A histidine on a loop of the target, a DUF1934 domain-containing protein from Tumebacillus, is the most distinctive residue of this site: the starting nanobody surrounds it with residues from all three CDRs and the framework. Every structure and outcome described here is a computational prediction, and none comes from an assay.

The target: MEGKLKVAVRVRSQQRAKNGERMTFRTESEGMLYQKGDVLYISYREGEEQGLGQTLTTLRIEGRRVTLIRQGETVMKQSLVKGAEQTGTYKTPHGTFELVTRTSHLVVNMGAQGGTLDALYNLRLAGDKSRIELQVEVKPL

The starting binder: QLQLVESGGGLVQAGGSMRLSCAASRNINFPIMGWHRQAPGKQRELVAKIYDESTDYADSVKGRFTISRDNTKNTVYLQMNSLKVEDTAVYYCAAVDFASGAFYWGQGTQVTVSS

Predicted structure:
């Protein structure tokens, strides 16, 4: 167990729902990067400027798998694996729902000093589908 | 800013009916919408939810309450029939934002059922 590294985390997410609505989220926040064995963790808060409240987001990077974990009023866990369909969970005050990702593009250039993550995936949740473009940039402070 | 705007609350006699409405301030896709309530001294509880073609209800309101929505207006309704004093609570509209997975609450509307 090594110490945590303070990082600047820049996230850009663009999502298009089937109704044509496009939503873009951008955050810049301070976060923590740390490694446990062969797994990298990046933790940061997001959503304050967009009125989403305080959500703790953790990116778990293990080999070719990226797991996005969000903890707040909702708890979301979803995995991204290039070329694969993955099931995850979305816990809400309305109940727990299955979410399904199909990832077409995933490039991870992340190490102990930060880096980048780029993903393009389709998300199915509660009968709806959306295409998501996700970009994450992590730099030491 | 996205807001959920509730209407329809107030005072009603036991056995009566009341309809609550909730509209989003933006026309965005909410895959899951619902109603919760919080009675004095109690925790907030789910009353009804609607998603896709499915509805679910708390056992205490089944057969008396009906959730519905108008997808063209991003509006959800709660029709409450055969109201009981035990239904007295602040009723909150809630929705899931598909794009972020974020959960939004309305401000709440008081429903008071008198004997």

Numbering runs sequentially along each chain, with no antibody scheme. That histidine is the target's H94, and the binder's G34, H36, K49 and A94 all hydrogen bond to it. Nearby, CDR3 lies across target strands that carry Q15, F25, Y90 and L125. Every mutation is in the binder, and each mutant is built on the running best and compared with it.

How would I32T change the interaction with the target? It is predicted to weaken it. In CDR1, I32 rests against the target's H94, F97 and A126. Threonine is smaller and more polar, so it probably covers those two rings less well. The mutant has no reliable pose in which to check this, and the starting design remains the running best.

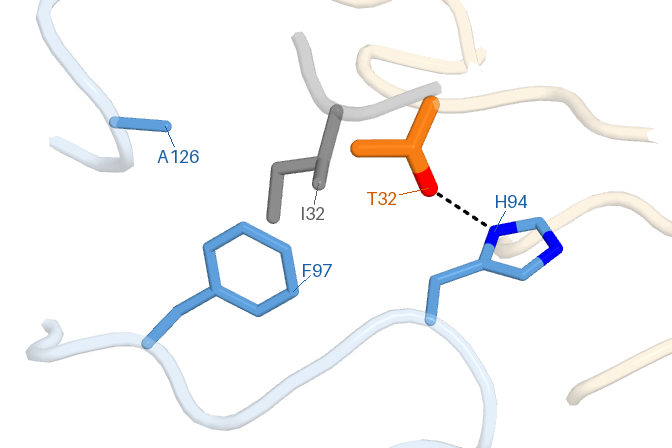
I32T beside the target's H94, F97 and A126, with the old side chain in gray, the new one in orange and target residues in blue. Throughout, dashed lines are the polar contacts of just the one model drawn; the text counts only contacts that most of the models share.

Would I32K compromise the binder's hold on the target? Yes, the predicted hold loosens. Lysine has a long hydrocarbon stem, but it brings a charge to the largely nonpolar patch that isoleucine covers. Again the binder cannot be placed with confidence. Taken together, the two substitutions suggest that this position prefers a hydrophobic side chain, and I32 stays.

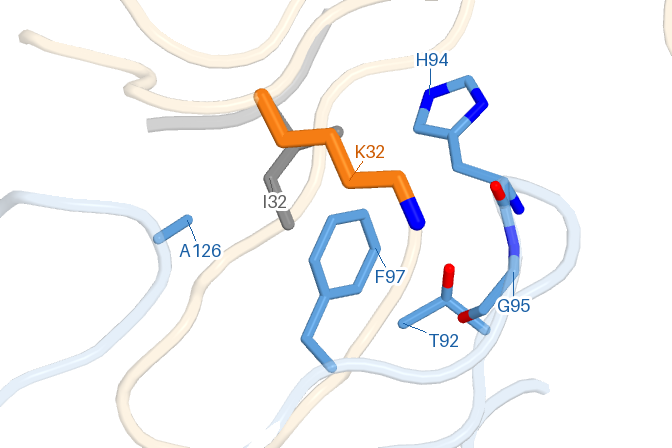
I32K laid onto the earlier design's pose, with the target's T92, H94, G95, F97 and A126.

What happens to affinity when V96L is introduced? Predicted affinity holds steady. V96, in CDR3, sits against the target's Y90, and leucine keeps the nonpolar character while adding a carbon. The mutant's pose is too uncertain to show where that carbon goes, and the running best keeps valine.

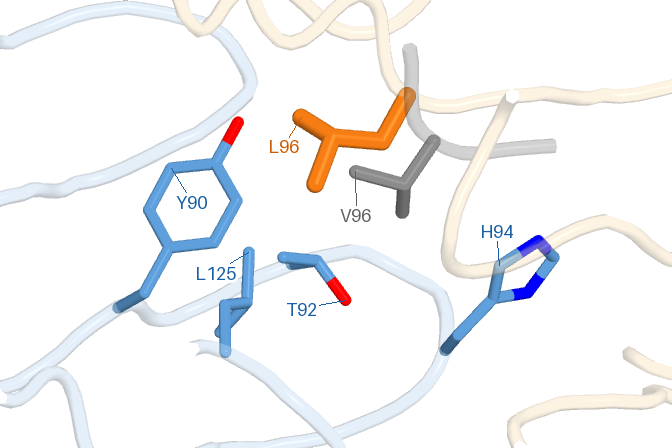
V96L with the target's Y90, T92, H94 and L125.

Is the A99L mutant a stronger or weaker binder than the running best? Stronger, by prediction. This CDR3 alanine touches the target's Q15 and F25 and makes a backbone hydrogen bond to Q15. Leucine no longer shows that bond, but it spreads across S13, Q14, Q15 and F25. The binder's P31 also picks up the target's L125, and its F98 picks up Q15. The larger side chain probably buries strand surface that a methyl group leaves exposed. A99L is carried forward.

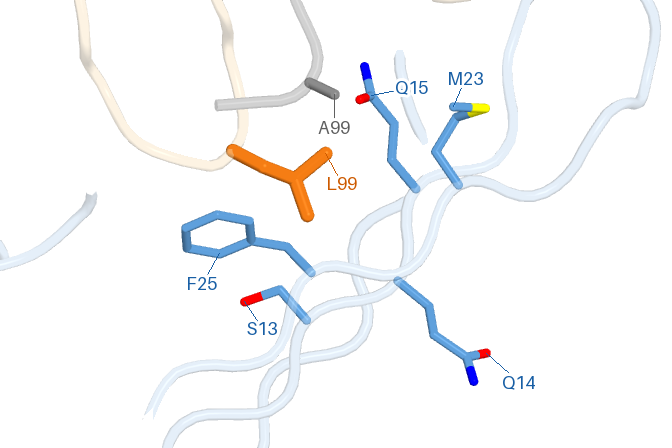
A99L with the target's S13, Q14, Q15, M23 and F25.

How would V96L change the interaction now that A99L is present? The prediction is that it likely wouldn't. Valine and leucine both lie against the target's Y90 and T92 in this background. The binder's L99 gains contact with the target's M23 and T24, while its P31 loses L125. The extra carbon finds no new partner of its own, and the mutation is left behind.

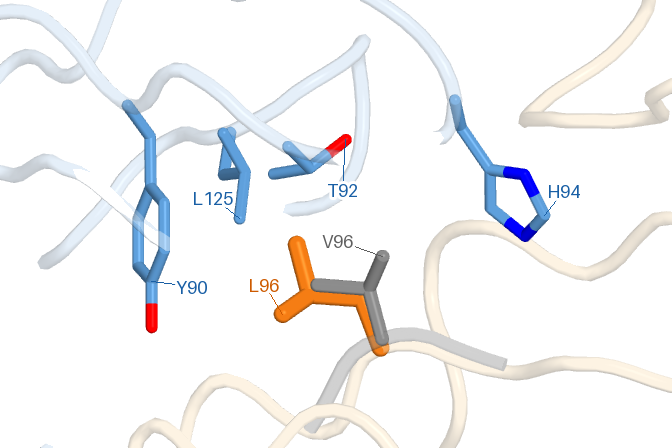
V96L in the A99L background, with the target's Y90, T92, H94 and L125.

Would Y104P compromise the hold on the target? Yes, it is expected to. Y104 in CDR3 only grazes the target's L52, so lost contact explains little, and the mutant gives no dependable pose. Proline restricts the backbone and removes an amide hydrogen, which may disturb the shape of CDR3, though the loss of the ring could matter too. Tyrosine stays.

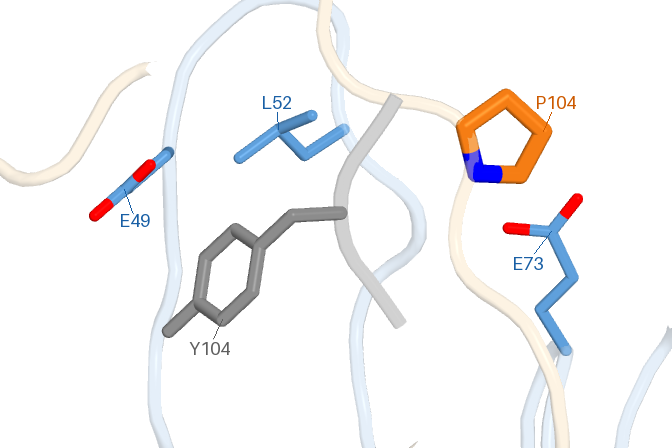
Y104P laid onto the earlier design's pose, near the target's E49, L52 and E73.

What does introducing Y51R do to affinity? Computed affinity falls. Y51 in CDR2 lays its ring against the target's F97 and A126, both nonpolar. A flexible, charged arginine is plausibly a poorer partner for them, although its own contacts cannot be read from so uncertain a model. The running best still carries only A99L.

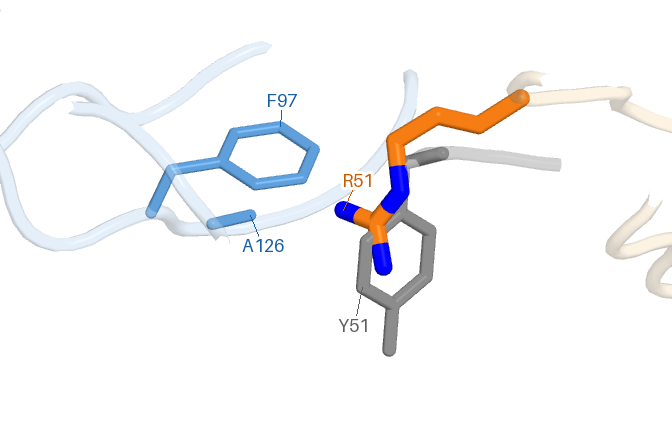
Y51R with the target's F97 and A126.

Does the V96A mutant bind more strongly or more weakly than the running best? Far more strongly, as modelled. Valine contacts the target's Y90 and T92, whereas alanine keeps only Y90. Elsewhere, the binder's L46 reaches the target's H94 and its K49 reaches F97. Backbone hydrogen bonds from the binder's S100 to R70 and from G101 to Y90 disappear, as does the packing of W105 against E73.

A smaller residue may let the binder settle more comfortably around the H94 loop. Since leucine is no worse than valine, the inference is that alanine offers a particular fit, with no steady penalty for each added carbon. V96A joins A99L in the running best.

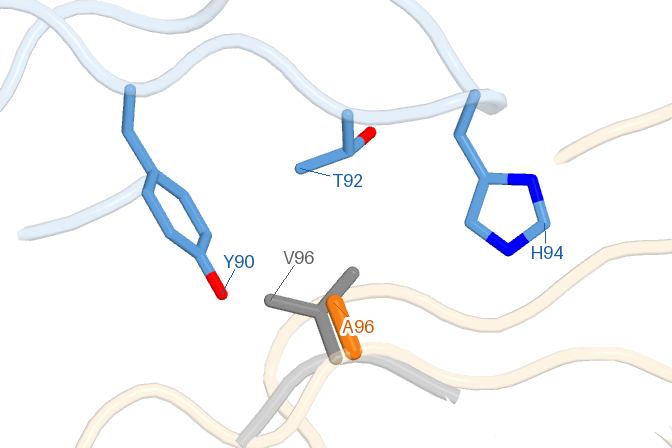
V96A with the target's Y90, T92 and H94.

How would P31N alter the interaction? It is predicted to strengthen it greatly. P31 in CDR1 touches the target's D128, yet asparagine has no lasting contact with the target at all. The gain appears next door, where the binder's F30 now lies on the target's Q15, R16 and A17. In exchange, the binder's I28 leaves M23, I32 leaves A126 and Y51 leaves F97. Removing proline's constraint probably lets CDR1 rearrange and bring its phenylalanine onto the strand. The running best becomes P31N+V96A+A99L.

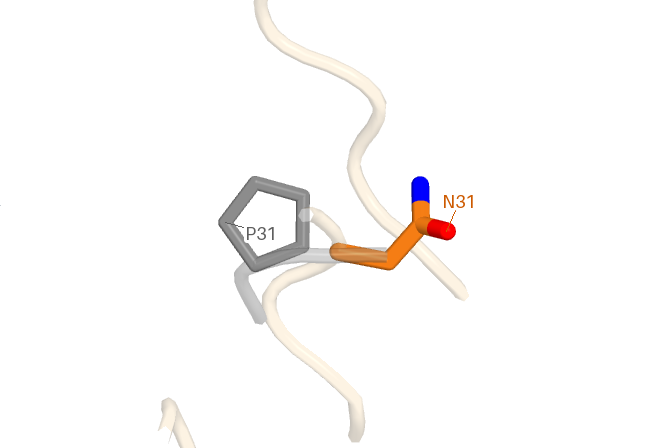
P31N with the old binder laid onto the new pose and no target residue close enough to be drawn.

Is D52G likely to compromise the binder's hold? No, the predicted hold stays about the same. D52 in CDR2 sits near the target's D128, pairing two negative charges. Glycine removes that pairing and only brushes D128, while the binder's A102 loses contact with the target's Q50. The repulsion may be mild, or its relief may be offset by a more flexible loop. The mutation is not kept.

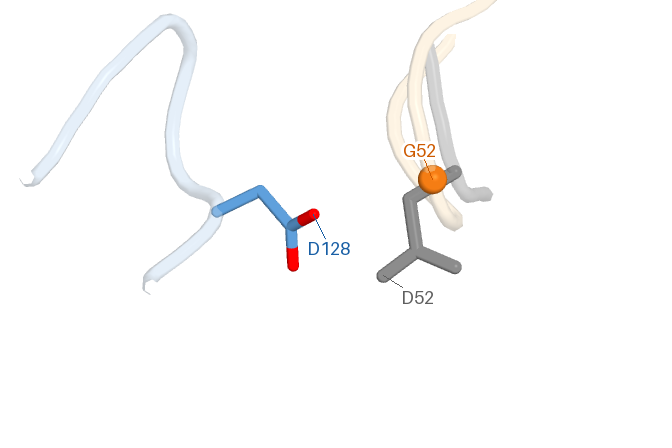
D52G beside the target's D128.

What happens to affinity with A95V? It drops in the prediction. At this CDR3 position, alanine and valine alike make only glancing contact with the target's H94. However, the binder's F98 loses its backbone hydrogen bond to the target's Y90, which suggests that the branched side chain nudges CDR3 out of position. A95 is retained.

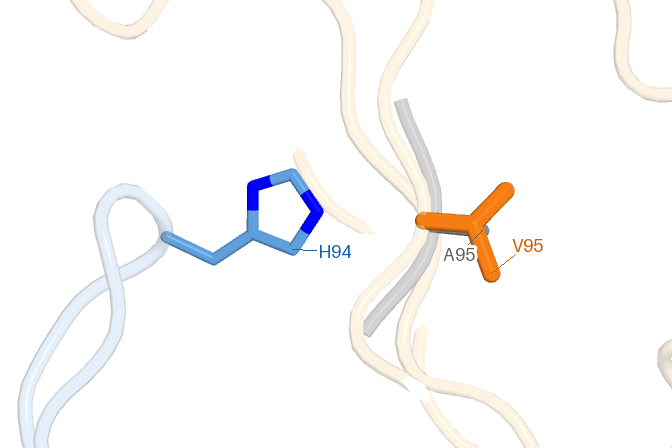
A95V beside the target's H94.

Is the F103K mutant stronger or weaker than the running best? Its computed binding is far weaker. F103 in CDR3 fits against the target's E73, T74, P93 and H94, bridging two loops. Lysine could in principle pair with E73, but it lacks the broad, flat face that suits proline and histidine rings. Losing that face is the likely cost, though no trustworthy pose confirms it. Phenylalanine stays.

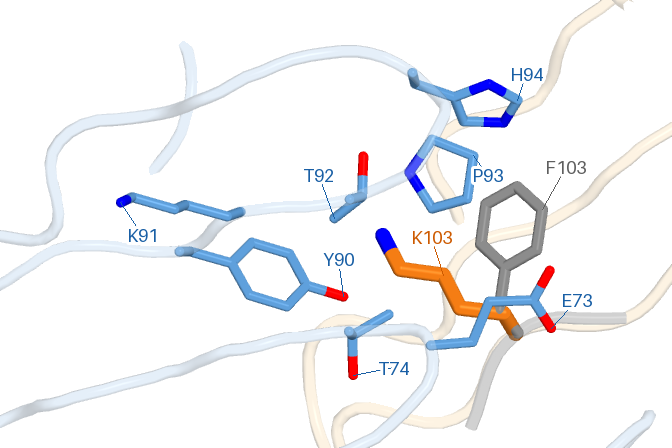
F103K laid onto the earlier design's pose, with target residues including E73, T74, P93 and H94.

How would F98W change the interaction? The model has it weakening. In the running best, the binder's F98 nestles among the target's M76, Y90, L99, L123 and L125, and its backbone hydrogen bonds to R70 and Y90. Tryptophan keeps the R70 bond and still meets Y90, L123 and L125, but it loses the Y90 bond and the target's M76 and L99. The binder's F30 also leaves R16, and A102 leaves Q50. The double ring seems too bulky to seat the same way in this hydrophobic pocket, so F98 remains.

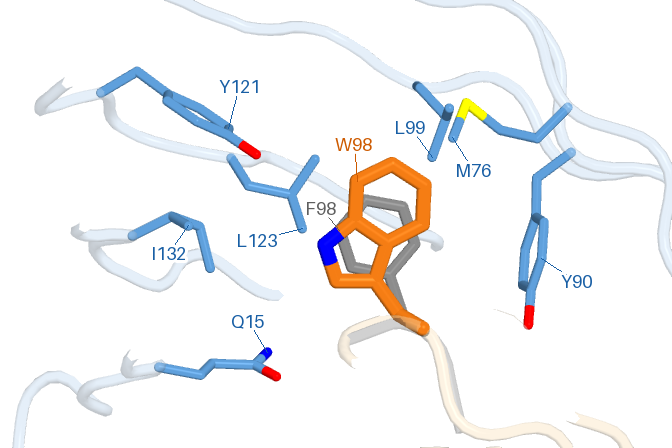
F98W with target residues including M76, Y90, L99 and L123.

Would F98I compromise the hold? Yes, a looser hold is predicted. Isoleucine retains the target's M76, Y90 and L125 and the backbone bond to R70, but it misses the target's L99 and L123 and loses the bond to Y90. The binder's own L99 slips off Q14, and A102 off Q50. Being hydrophobic appears insufficient here without phenylalanine's reach and shape, and the running best is unchanged.

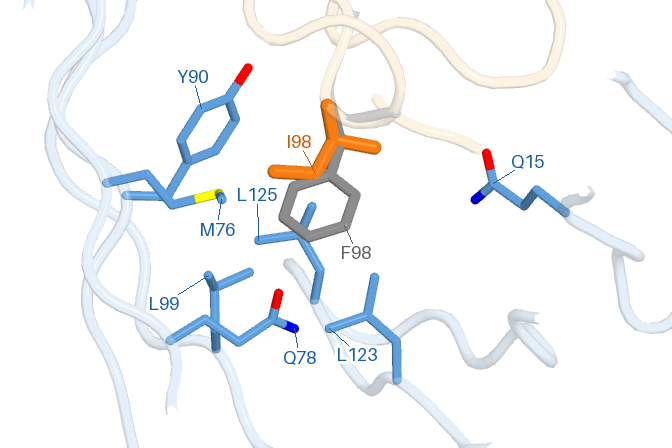
F98I with target residues including M76, Y90, L99, L123 and L125.

What becomes of affinity when R26I is introduced? Predicted affinity falls sharply. R26 in CDR1 scarcely reaches the target's M23, and isoleucine makes no stable contact, so the local contacts do not explain so large a drop. Farther away, the binder loses backbone hydrogen bonds from G34 to the target's H94 and from F98 to Y90, along with A102's contact with Q50. Arginine may support the binding conformation indirectly, and it is kept.

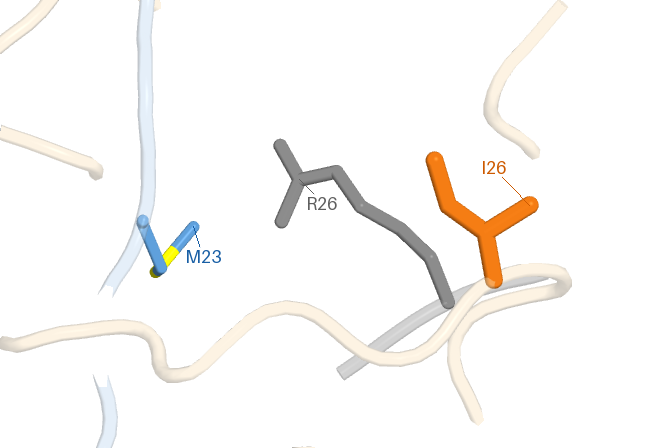
R26I near the target's M23.

Is the Y104N mutant a stronger or weaker binder than the running best? Much weaker, according to the computation. In this background Y104 lies against the target's Q50 and G51. Asparagine does no more than skim Y90, and the binder adopts a different pose. With proline also unfavorable earlier, the tyrosine probably helps to shape CDR3 and orient it on the target. Y104 stays.

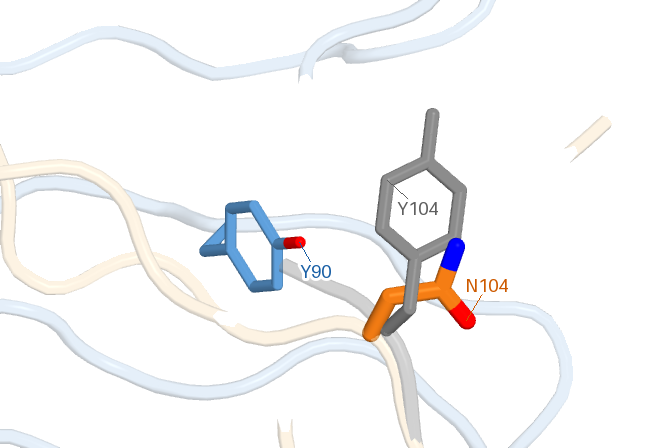
Y104N with the old binder laid onto the new pose, near the target's Y90.

How would L99H affect the interaction? It is expected to weaken it greatly. The binder's L99 now spans the target's S13, Q14, Q15, M23, F25 and I132, with a backbone hydrogen bond to R70. Histidine keeps that bond but touches only S13 and F25. The binder's F30 also loses the target's R16, E21 and R22, and new contacts from I32 to A126, Y51 to F97 and D52 to G127 do not compensate. A rigid, polar ring seems to fit this surface less well than leucine, which is retained.

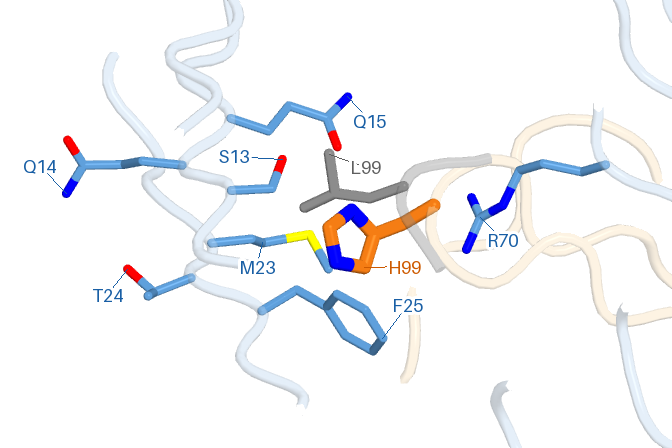
L99H with target residues including S13, Q15, M23, F25 and R70.

Would F98V compromise the hold on the target? Yes, and the predicted loss is severe. Valine keeps the target's Y90 and L125 and the backbone bond to R70, but it gives up the target's M76, L99 and L123 and the bond to Y90. The binder's L99 loses Q14 and A102 loses Q50, while N27 gains a hydrogen bond to E21. Shorter than isoleucine, valine probably leaves still more of the pocket empty, and it is not adopted.

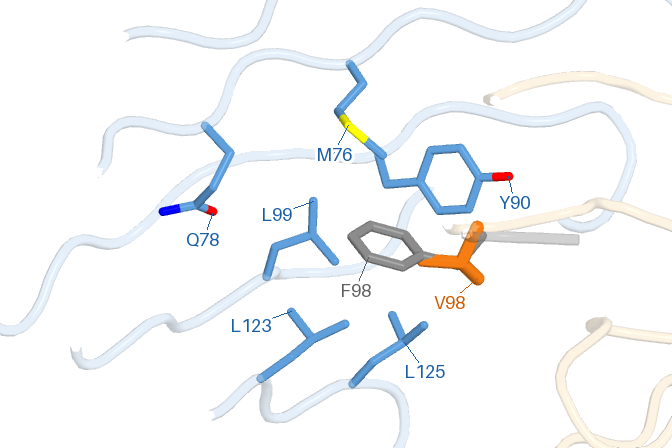
F98V with the target's M76, Q78, Y90, L99, L123 and L125.

The best design overall is P31N+V96A+A99L, which is predicted to bind far better than the start.

Its sequence: QLQLVESGGGLVQAGGSMRLSCAASRNINFNIMGWHRQAPGKQRELVAKIYDESTDYADSVKGRFTISRDNTKNTVYLQMNSLKVEDTAVYYCAAADFLSGAFYWGQGTQVTVSS

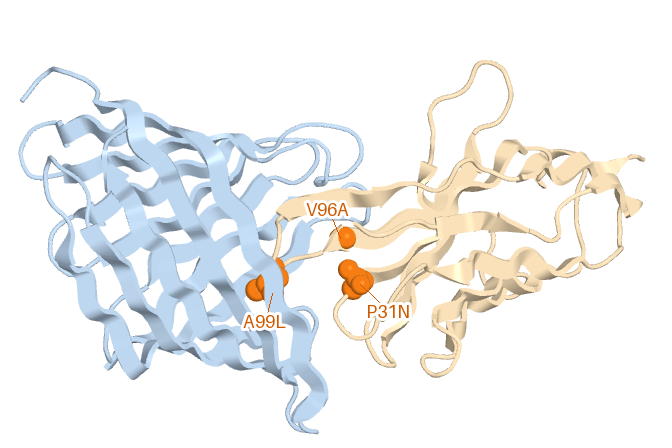
The whole final complex, with the target in pale blue, the binder in pale orange and the side chains of P31N+V96A+A99L as orange spheres.

So what does this target want from a binder? The predictions favor nonpolar side chains of closely matched size in CDR3. Phenylalanine at binder position 98 suits the pocket formed by the target's M76, Y90, L99, L123 and L125 better than tryptophan, isoleucine or valine does. Leucine at 99 covers the strands around the target's Q15 and F25, while alanine is preferred at 95 and 96. Aromatic rings at 103 and 104 meet the target's loops.

Around the target's H94, the favored design keeps hydrogen bonds from G34, H36, K49 and A94, with a hydrophobic I32 alongside and Y51 against the target's L125 and A126. In CDR1, asparagine in place of proline at 31 appears to free F30 to reach the target. The predictions argue against charged or polar replacements at 32, 51, 99 and 103, and against assuming that a residue with little direct contact, such as R26 or A95, is free to change.